# A nanobody against Streptomyces acyl carrier protein

The target is acyl carrier protein from Streptomyces.

Target sequence: MTTVLDRVTQILVSHLGVDEGQVTPDTGFKELGMDSLDLVEIIIRFEEEFASEADSGDEFEITDDQARKITTVDDAVTYLKSRGIQDR

Starting nanobody, numbered sequentially along the chain: QVQLQESGGGLVQAGGSLRLSCAASRSIRFIKSLNWYRQPPGMQRELVATITSGGTTNYADSVKGRFTISRDRARNTVYLQMNSLKPEDTGVYYCNALTEVEGYDDSIDYWGQGTQVTVSS

The predicted pose of the binder on its target:
Amino acid sequence: MTTVLDRVTQILVSHLGVDEGQVTPDTGFKELGMDSLDLVEIIIRFEEEFASEADSGDEFEITDDQARKITTVDDAVTYLKSRGIQDR
Amino acid sequence: QVQLQESGGGLVQAGGSLRLSCAASRSIRFIKSLNWYRQPPGMQRELVATITSGGTTNYADSVKGRFTISRDRARNTVYLQMNSLKPEDTGVYYCNALTEVEGYDDSIDYWGQGTQVTVSS
């Protein structure tokens, strides 16, 4: 089973080198040691990972305004699901 | 990594014009402002022109009415049109991008390497 949460978690683990056990829905990105450059990269990885599943067709983009609102793991999962991305 | 690269500098006679370009290697996220600075010979670097993320422009008094900053979002490029150039405009011109993400305290400045502008009398 591969949930949106699982996929978000793996992106964070891969980029930040944190342990999977540290990543829960309530976990804040700043708690994981992310800085603003990490946020930029994580957003790019979300765009790449979820592009084919999003409701925007060929142009899935997370705007700066939307990215600013993503501060926890659950914020990311909730936003991605709001764009039509589903658990597998 | 974002890299900024200026171009368009050179030698020009007083009263002439130059257009500086600053290309970013990729889209810069979370821009607060895009800026042109200059460093005249033997002097400190000074702000010349600003364009905010919302499109508001501001200019140093010494260049108002002669210089225009503009942005091409599609090309990730900012421009400085410099008209009615004076010898006092001589210096190295630097492109700068200031970013800001609320809640993060690591504001990031991106700087180009600079382009020389020399205005002869």

The structures and binding effects here are all model predictions, and experiments might show otherwise.

## CDR3 and the surface around target Ser36

Round 1 tests T99L in CDR3, where the binder's Thr99 makes no lasting contact with the target. The predicted effect is negative. The model cannot place the variant reliably, so contacts offer no explanation, and the starting design remains the running best.

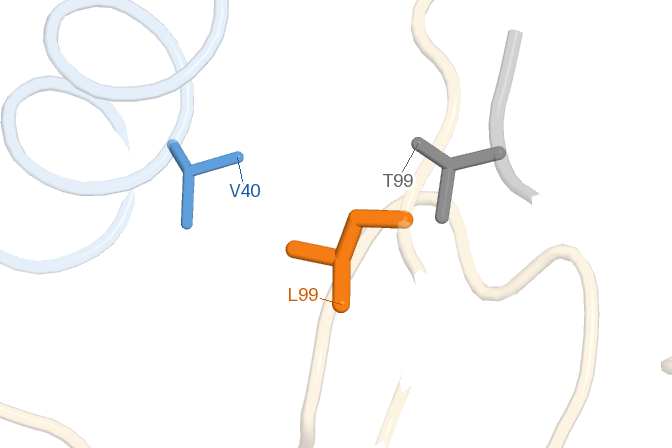
T99L near target Val40, with the old side chain in gray, the new one in orange and target residues in blue. Dashes in these pictures mark polar contacts in a single prediction; a bond that most other predictions lack is treated as absent in the text.

Round 2 tries Y104S. The binder's Tyr104 lies against target Lys30, Met34, Asp35, Ser36 and Leu39. The variant is predicted to bind much more weakly. Its position on the target is uncertain, but serine is probably too small to cover the surface that the ring did.

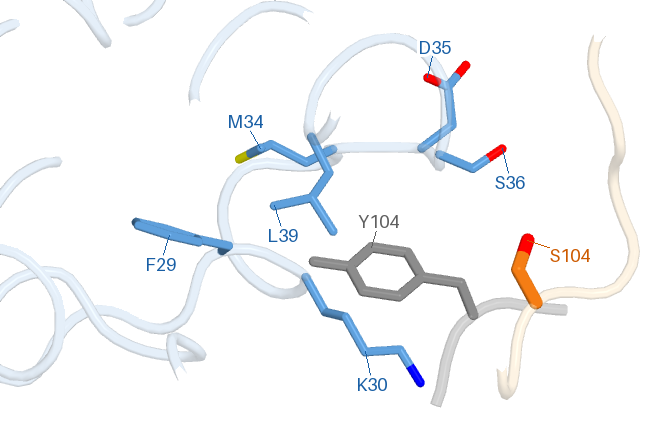
Y104S with target Lys30, Met34, Asp35, Ser36 and Leu39.

Round 3 replaces the same ring with a longer polar side chain, Y104Q. This swap is predicted to be harmful. No dependable binding mode emerges, which suggests that reach and hydrogen bonding cannot substitute for a broad aromatic face.

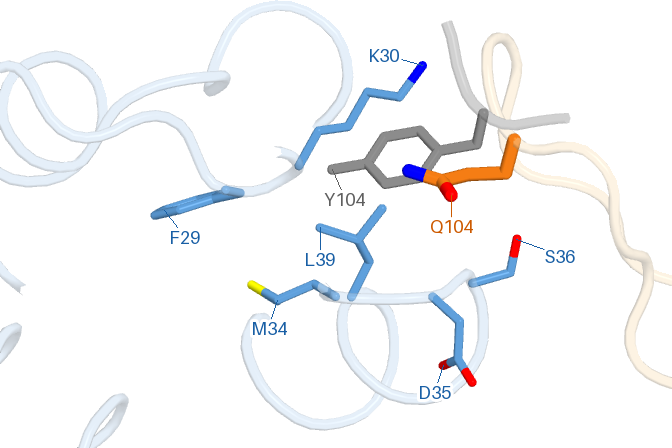
Y104Q beside target Lys30, Met34, Asp35, Ser36 and Leu39.

Round 4 makes S107D at a binder position with no regular target contact. Predicted binding is essentially unchanged. Asp107 also stays clear of the target, which may be why its charge is tolerated, while neighboring Asp106 gains a backbone hydrogen bond to target Ser36. The starting design stays in place.

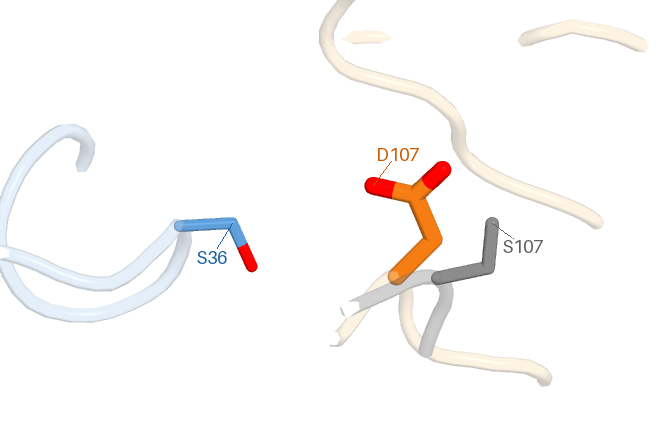
S107D near target Ser36.

## Where CDR1 and CDR3 meet the target's helices

Round 5 combines R29L+V101P+S107D. In CDR1, Arg29 rests on target Val40, forms salt bridges with Glu47 and Asp64, and hydrogen-bonds to the backbone of Ile62 and Thr63. In CDR3, Val101 touches target Ser36, while Ser107 has no partner.

The combination is predicted to bind more tightly and becomes the running best. Leu29 packs against target Ile43, and Pro101 reaches target Leu39 as well as Ser36. The binder's Arg26 now pairs with target Glu47 and Glu61, and its Ser27 backbone bonds to Glu61. Binder Phe30 loses its packing on target Asp64, as does Tyr104 on Ser36.

Leucine plausibly suits the nonpolar patch while Arg26 takes over the charge pairing, and proline may stiffen CDR3. S107D did little alone, but no swap here can be credited individually.

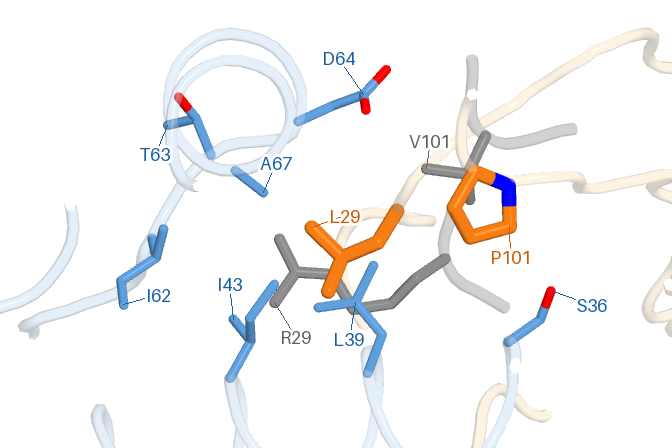
R29L and V101P among target Ser36, Leu39, Ile43, Ile62, Thr63 and Asp64.

Round 6 brings T99L to this new background, where Thr99 still has no stable partner. The predicted effect is strongly negative. Leu99 only grazes target Val40. The binder's Arg26 picks up target Ile44, but both it and Ser27 lose their bonds to target Glu61. With both attempts unfavorable, leucine may be disturbing the arrangement of the loops.

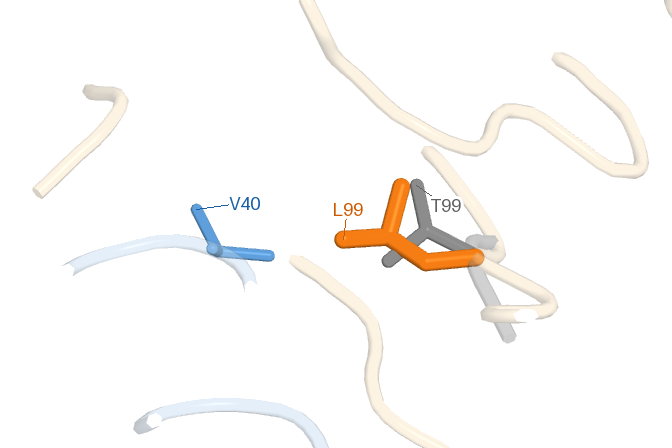
T99L beside target Val40.

Round 7 changes CDR3 with P101Y+Y104R+I108L. Pro101 sits on target Ser36 and Leu39, Tyr104 on Lys30, Met34, Asp35 and Leu39, and Ile108 on Ser36 and Leu37. Much weaker binding is predicted.

Tyr101 keeps only Leu39, Arg104 makes just a hydrogen bond to the target's Met34 backbone, and Leu108 retains its predecessor's contacts. Binder Leu29 gains target Val40, but Phe30 loses its packing on Ile43 and Asp106 its packing on Ser36. Losing the ring at 104 is a likely contributor, given rounds 2 and 3, though the swaps are not separated.

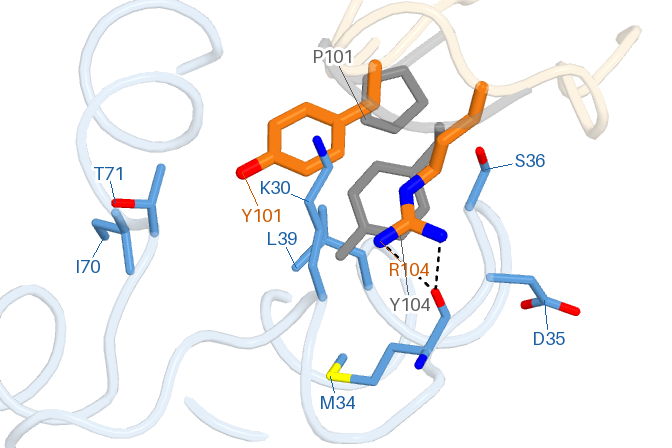
Y104R and P101Y with target Lys30, Met34, Asp35, Ser36 and Leu39.

Round 8 tests F30Q. The binder's Phe30 nestles among target Leu39, Val40, Ile43, Ala67 and Arg68, and its backbone bonds to Asp64. The swap is predicted to be very harmful. The model finds no convincing placement, probably because a polar amide is a poor filler for this largely hydrophobic site between helices.

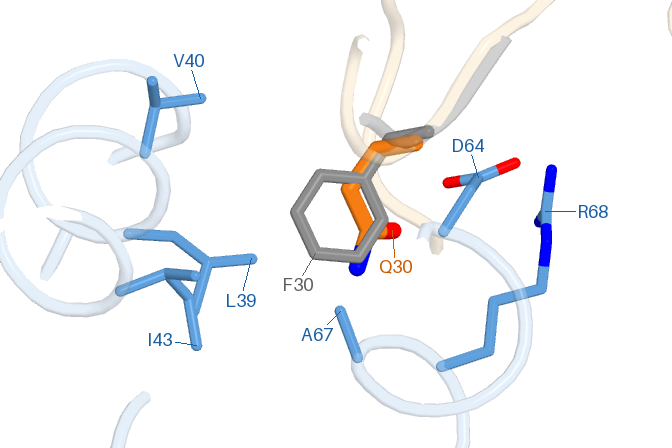
F30Q among target Leu39, Val40, Ile43, Asp64, Ala67 and Arg68.

Round 9 introduces R26Y+I31D+S53E. Arg26 forms salt bridges with target Glu47 and Glu61, the Ile31 backbone bonds to target Arg68, and Ser53 in CDR2 just brushes that arginine. The predicted effect is negative and large. The binding mode is unresolved, and blame cannot be assigned. Removing a positive charge and adding two negative ones may be a poor match for this acidic target.

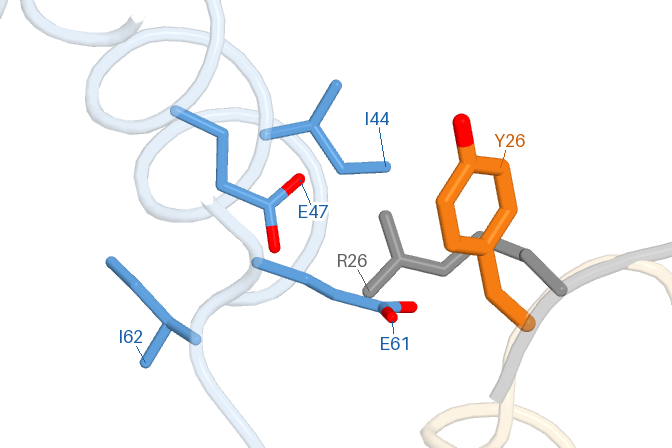
R26Y, laid onto the earlier design's pose, near target Ile44, Glu47, Glu61 and Ile62.

## The target's Lys30 to Leu37 stretch

Round 10 tries F30T+Y104F+D106K. Phe30 fills the site between the target's helices, and Tyr104 covers target Lys30, Met34, Asp35 and Leu39. Asp106 packs against target Ser36 and hydrogen-bonds with its side chain and backbone, despite lying near the like-charged Asp35.

This variant is predicted to bind far more weakly. It has no trustworthy pose to inspect. Losing Phe30 could be enough, judging by round 8, and lysine would not reproduce aspartate's hydrogen bonding, even if its charge suits target Asp35.

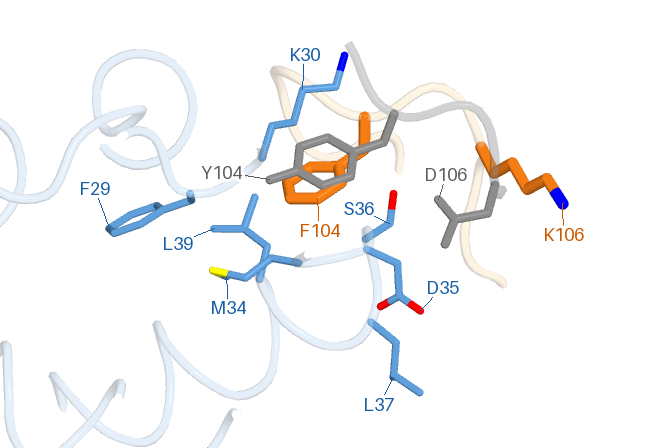
Y104F and D106K with target Lys30, Met34, Asp35, Ser36, Leu37 and Leu39.

Round 11 uses R26I+Y104F+D106W, replacing the arginine paired with target Glu47 and Glu61, the tyrosine over Met34 and its neighbors, and the aspartate bonded to Ser36. Together they are predicted to be very harmful. The pose is again uncertain. Phe30 is intact here, so lost salt bridges and hydrogen bonds are a plausible cause, but the effect of Y104F alone remains unknown.

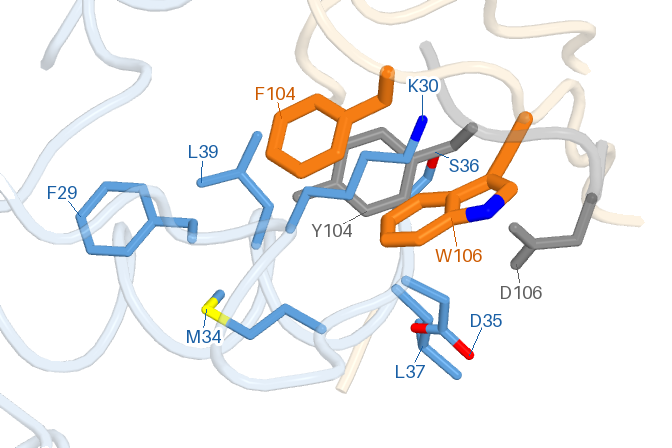
Y104F and D106W beside target Lys30, Met34, Asp35, Ser36, Leu37 and Leu39.

Round 12 makes I108V, shortening a binder side chain that leans on target Ser36 and Leu37. The swap is predicted to be harmless, though it brings no gain and is not kept. Val108 holds on to Leu37 and lets go of Ser36, suggesting that the latter contact matters little here.

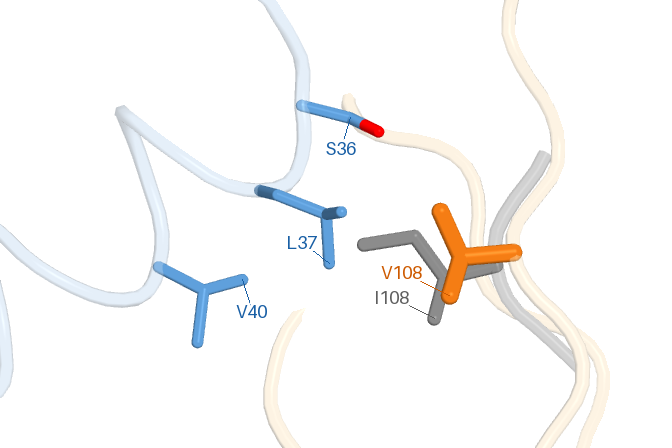
I108V near target Ser36, Leu37 and Val40.

Round 13 tests G103A, at a binder residue whose backbone hydrogen-bonds to target Lys30. A strongly negative effect is predicted. The model cannot settle on a placement. Glycine may permit a backbone turn that alanine resists, or there may be no room for a methyl group.

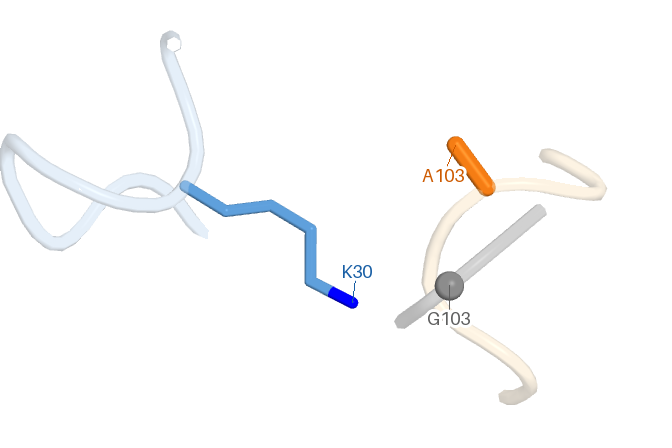
G103A next to target Lys30.

## CDR3 charge and the target's Glu61 to Asp64 stretch

Round 14 reverses a charge with E100K. The binder's Glu100 has no persistent target contact in the running best. The predicted effect is positive, and the swap is carried forward. Lys100 finds no steady partner either, and the only new contact is binder Tyr104 touching target Ser36 again. Contacts explain little here, but longer-range attraction to the acidic target is a reasonable guess.

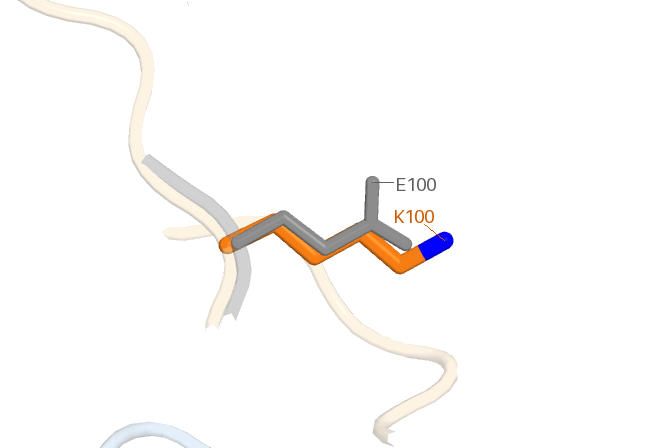
E100K, with no target residue close enough to be drawn.

Round 15 tries S27N in CDR1, where Ser27 now only skims target Glu61. Tighter binding is predicted, making this the running best. Asn27 hydrogen-bonds to target Glu61 and the backbone of Ile62 and Asp64, and packs against Thr63, while binder Tyr104 slips off Ser36. The longer amide, able to both donate and accept hydrogen bonds, probably reaches backbone groups that serine cannot.

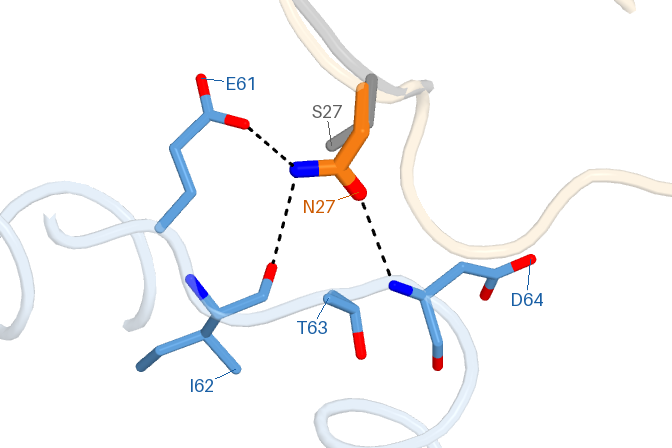
S27N with target Glu61, Ile62, Thr63 and Asp64.

Round 16 combines N27S+P101V+I108V. Asn27 engages the target from Glu61 to Asp64, Pro101 touches Ser36 and Leu39, and Ile108 touches Ser36 and Leu37. The variant is predicted to bind much more weakly.

Ser27 keeps only a bond to target Glu61, Val101 loses Leu39, and Val108 loses Ser36. Binder Tyr104 regains target Ser36, but Asp106 loses its backbone bond to it. Undoing round 15 probably explains part of the drop, and losing proline may add to it, whereas I108V alone was neutral.

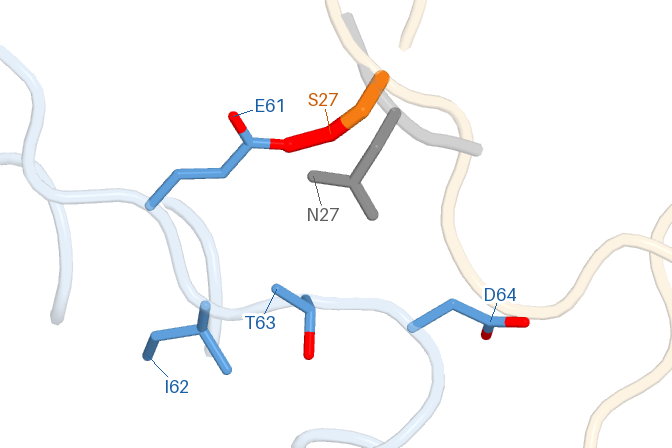
N27S beside target Glu61, Ile62, Thr63 and Asp64.

## The interface as a whole

The best design overall comes from round 15 and carries S27N+R29L+E100K+V101P+S107D. It is predicted to bind much more tightly than the start, with moderate confidence in the modelled interface.

Final sequence: QVQLQESGGGLVQAGGSLRLSCAASRNILFIKSLNWYRQPPGMQRELVATITSGGTTNYADSVKGRFTISRDRARNTVYLQMNSLKPEDTGVYYCNALTKPEGYDDDIDYWGQGTQVTVSS

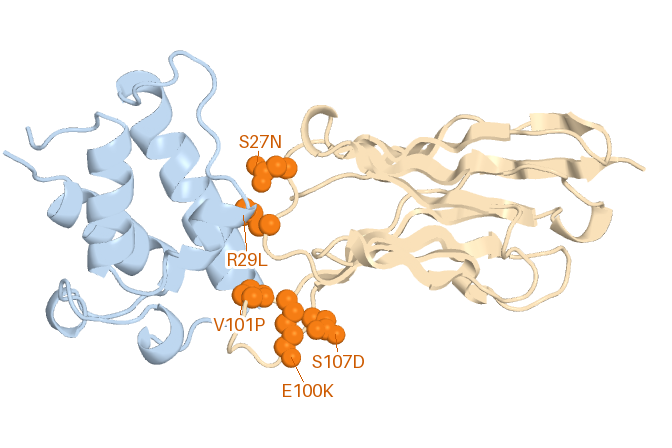
The final complex, with the target in pale blue, the binder in pale orange and side chains that differ from the start as orange spheres.

The predictions favor two aromatic anchors on the binder: Phe30 in the hydrophobic site around target Leu39, Val40, Ile43 and Ala67, and Tyr104 across target Lys30, Met34, Asp35 and Leu39. They also favor glycine at 103, asparagine at 27 to bond with the target's Glu61 to Asp64 stretch, and lysine over glutamate at 100. Either isoleucine or valine at 108 serves against target Leu37.

Other binder preferences rest on combined swaps and are less certain: leucine at 29 against target Ile43, proline at 101 against Leu39, arginine at 26 opposite Glu47, and aspartate at 106 bonding with Ser36. The predictions argue against small or polar replacements for either aromatic anchor, alanine at 103, and leucine at 99, even though the original threonine there makes no lasting target contact.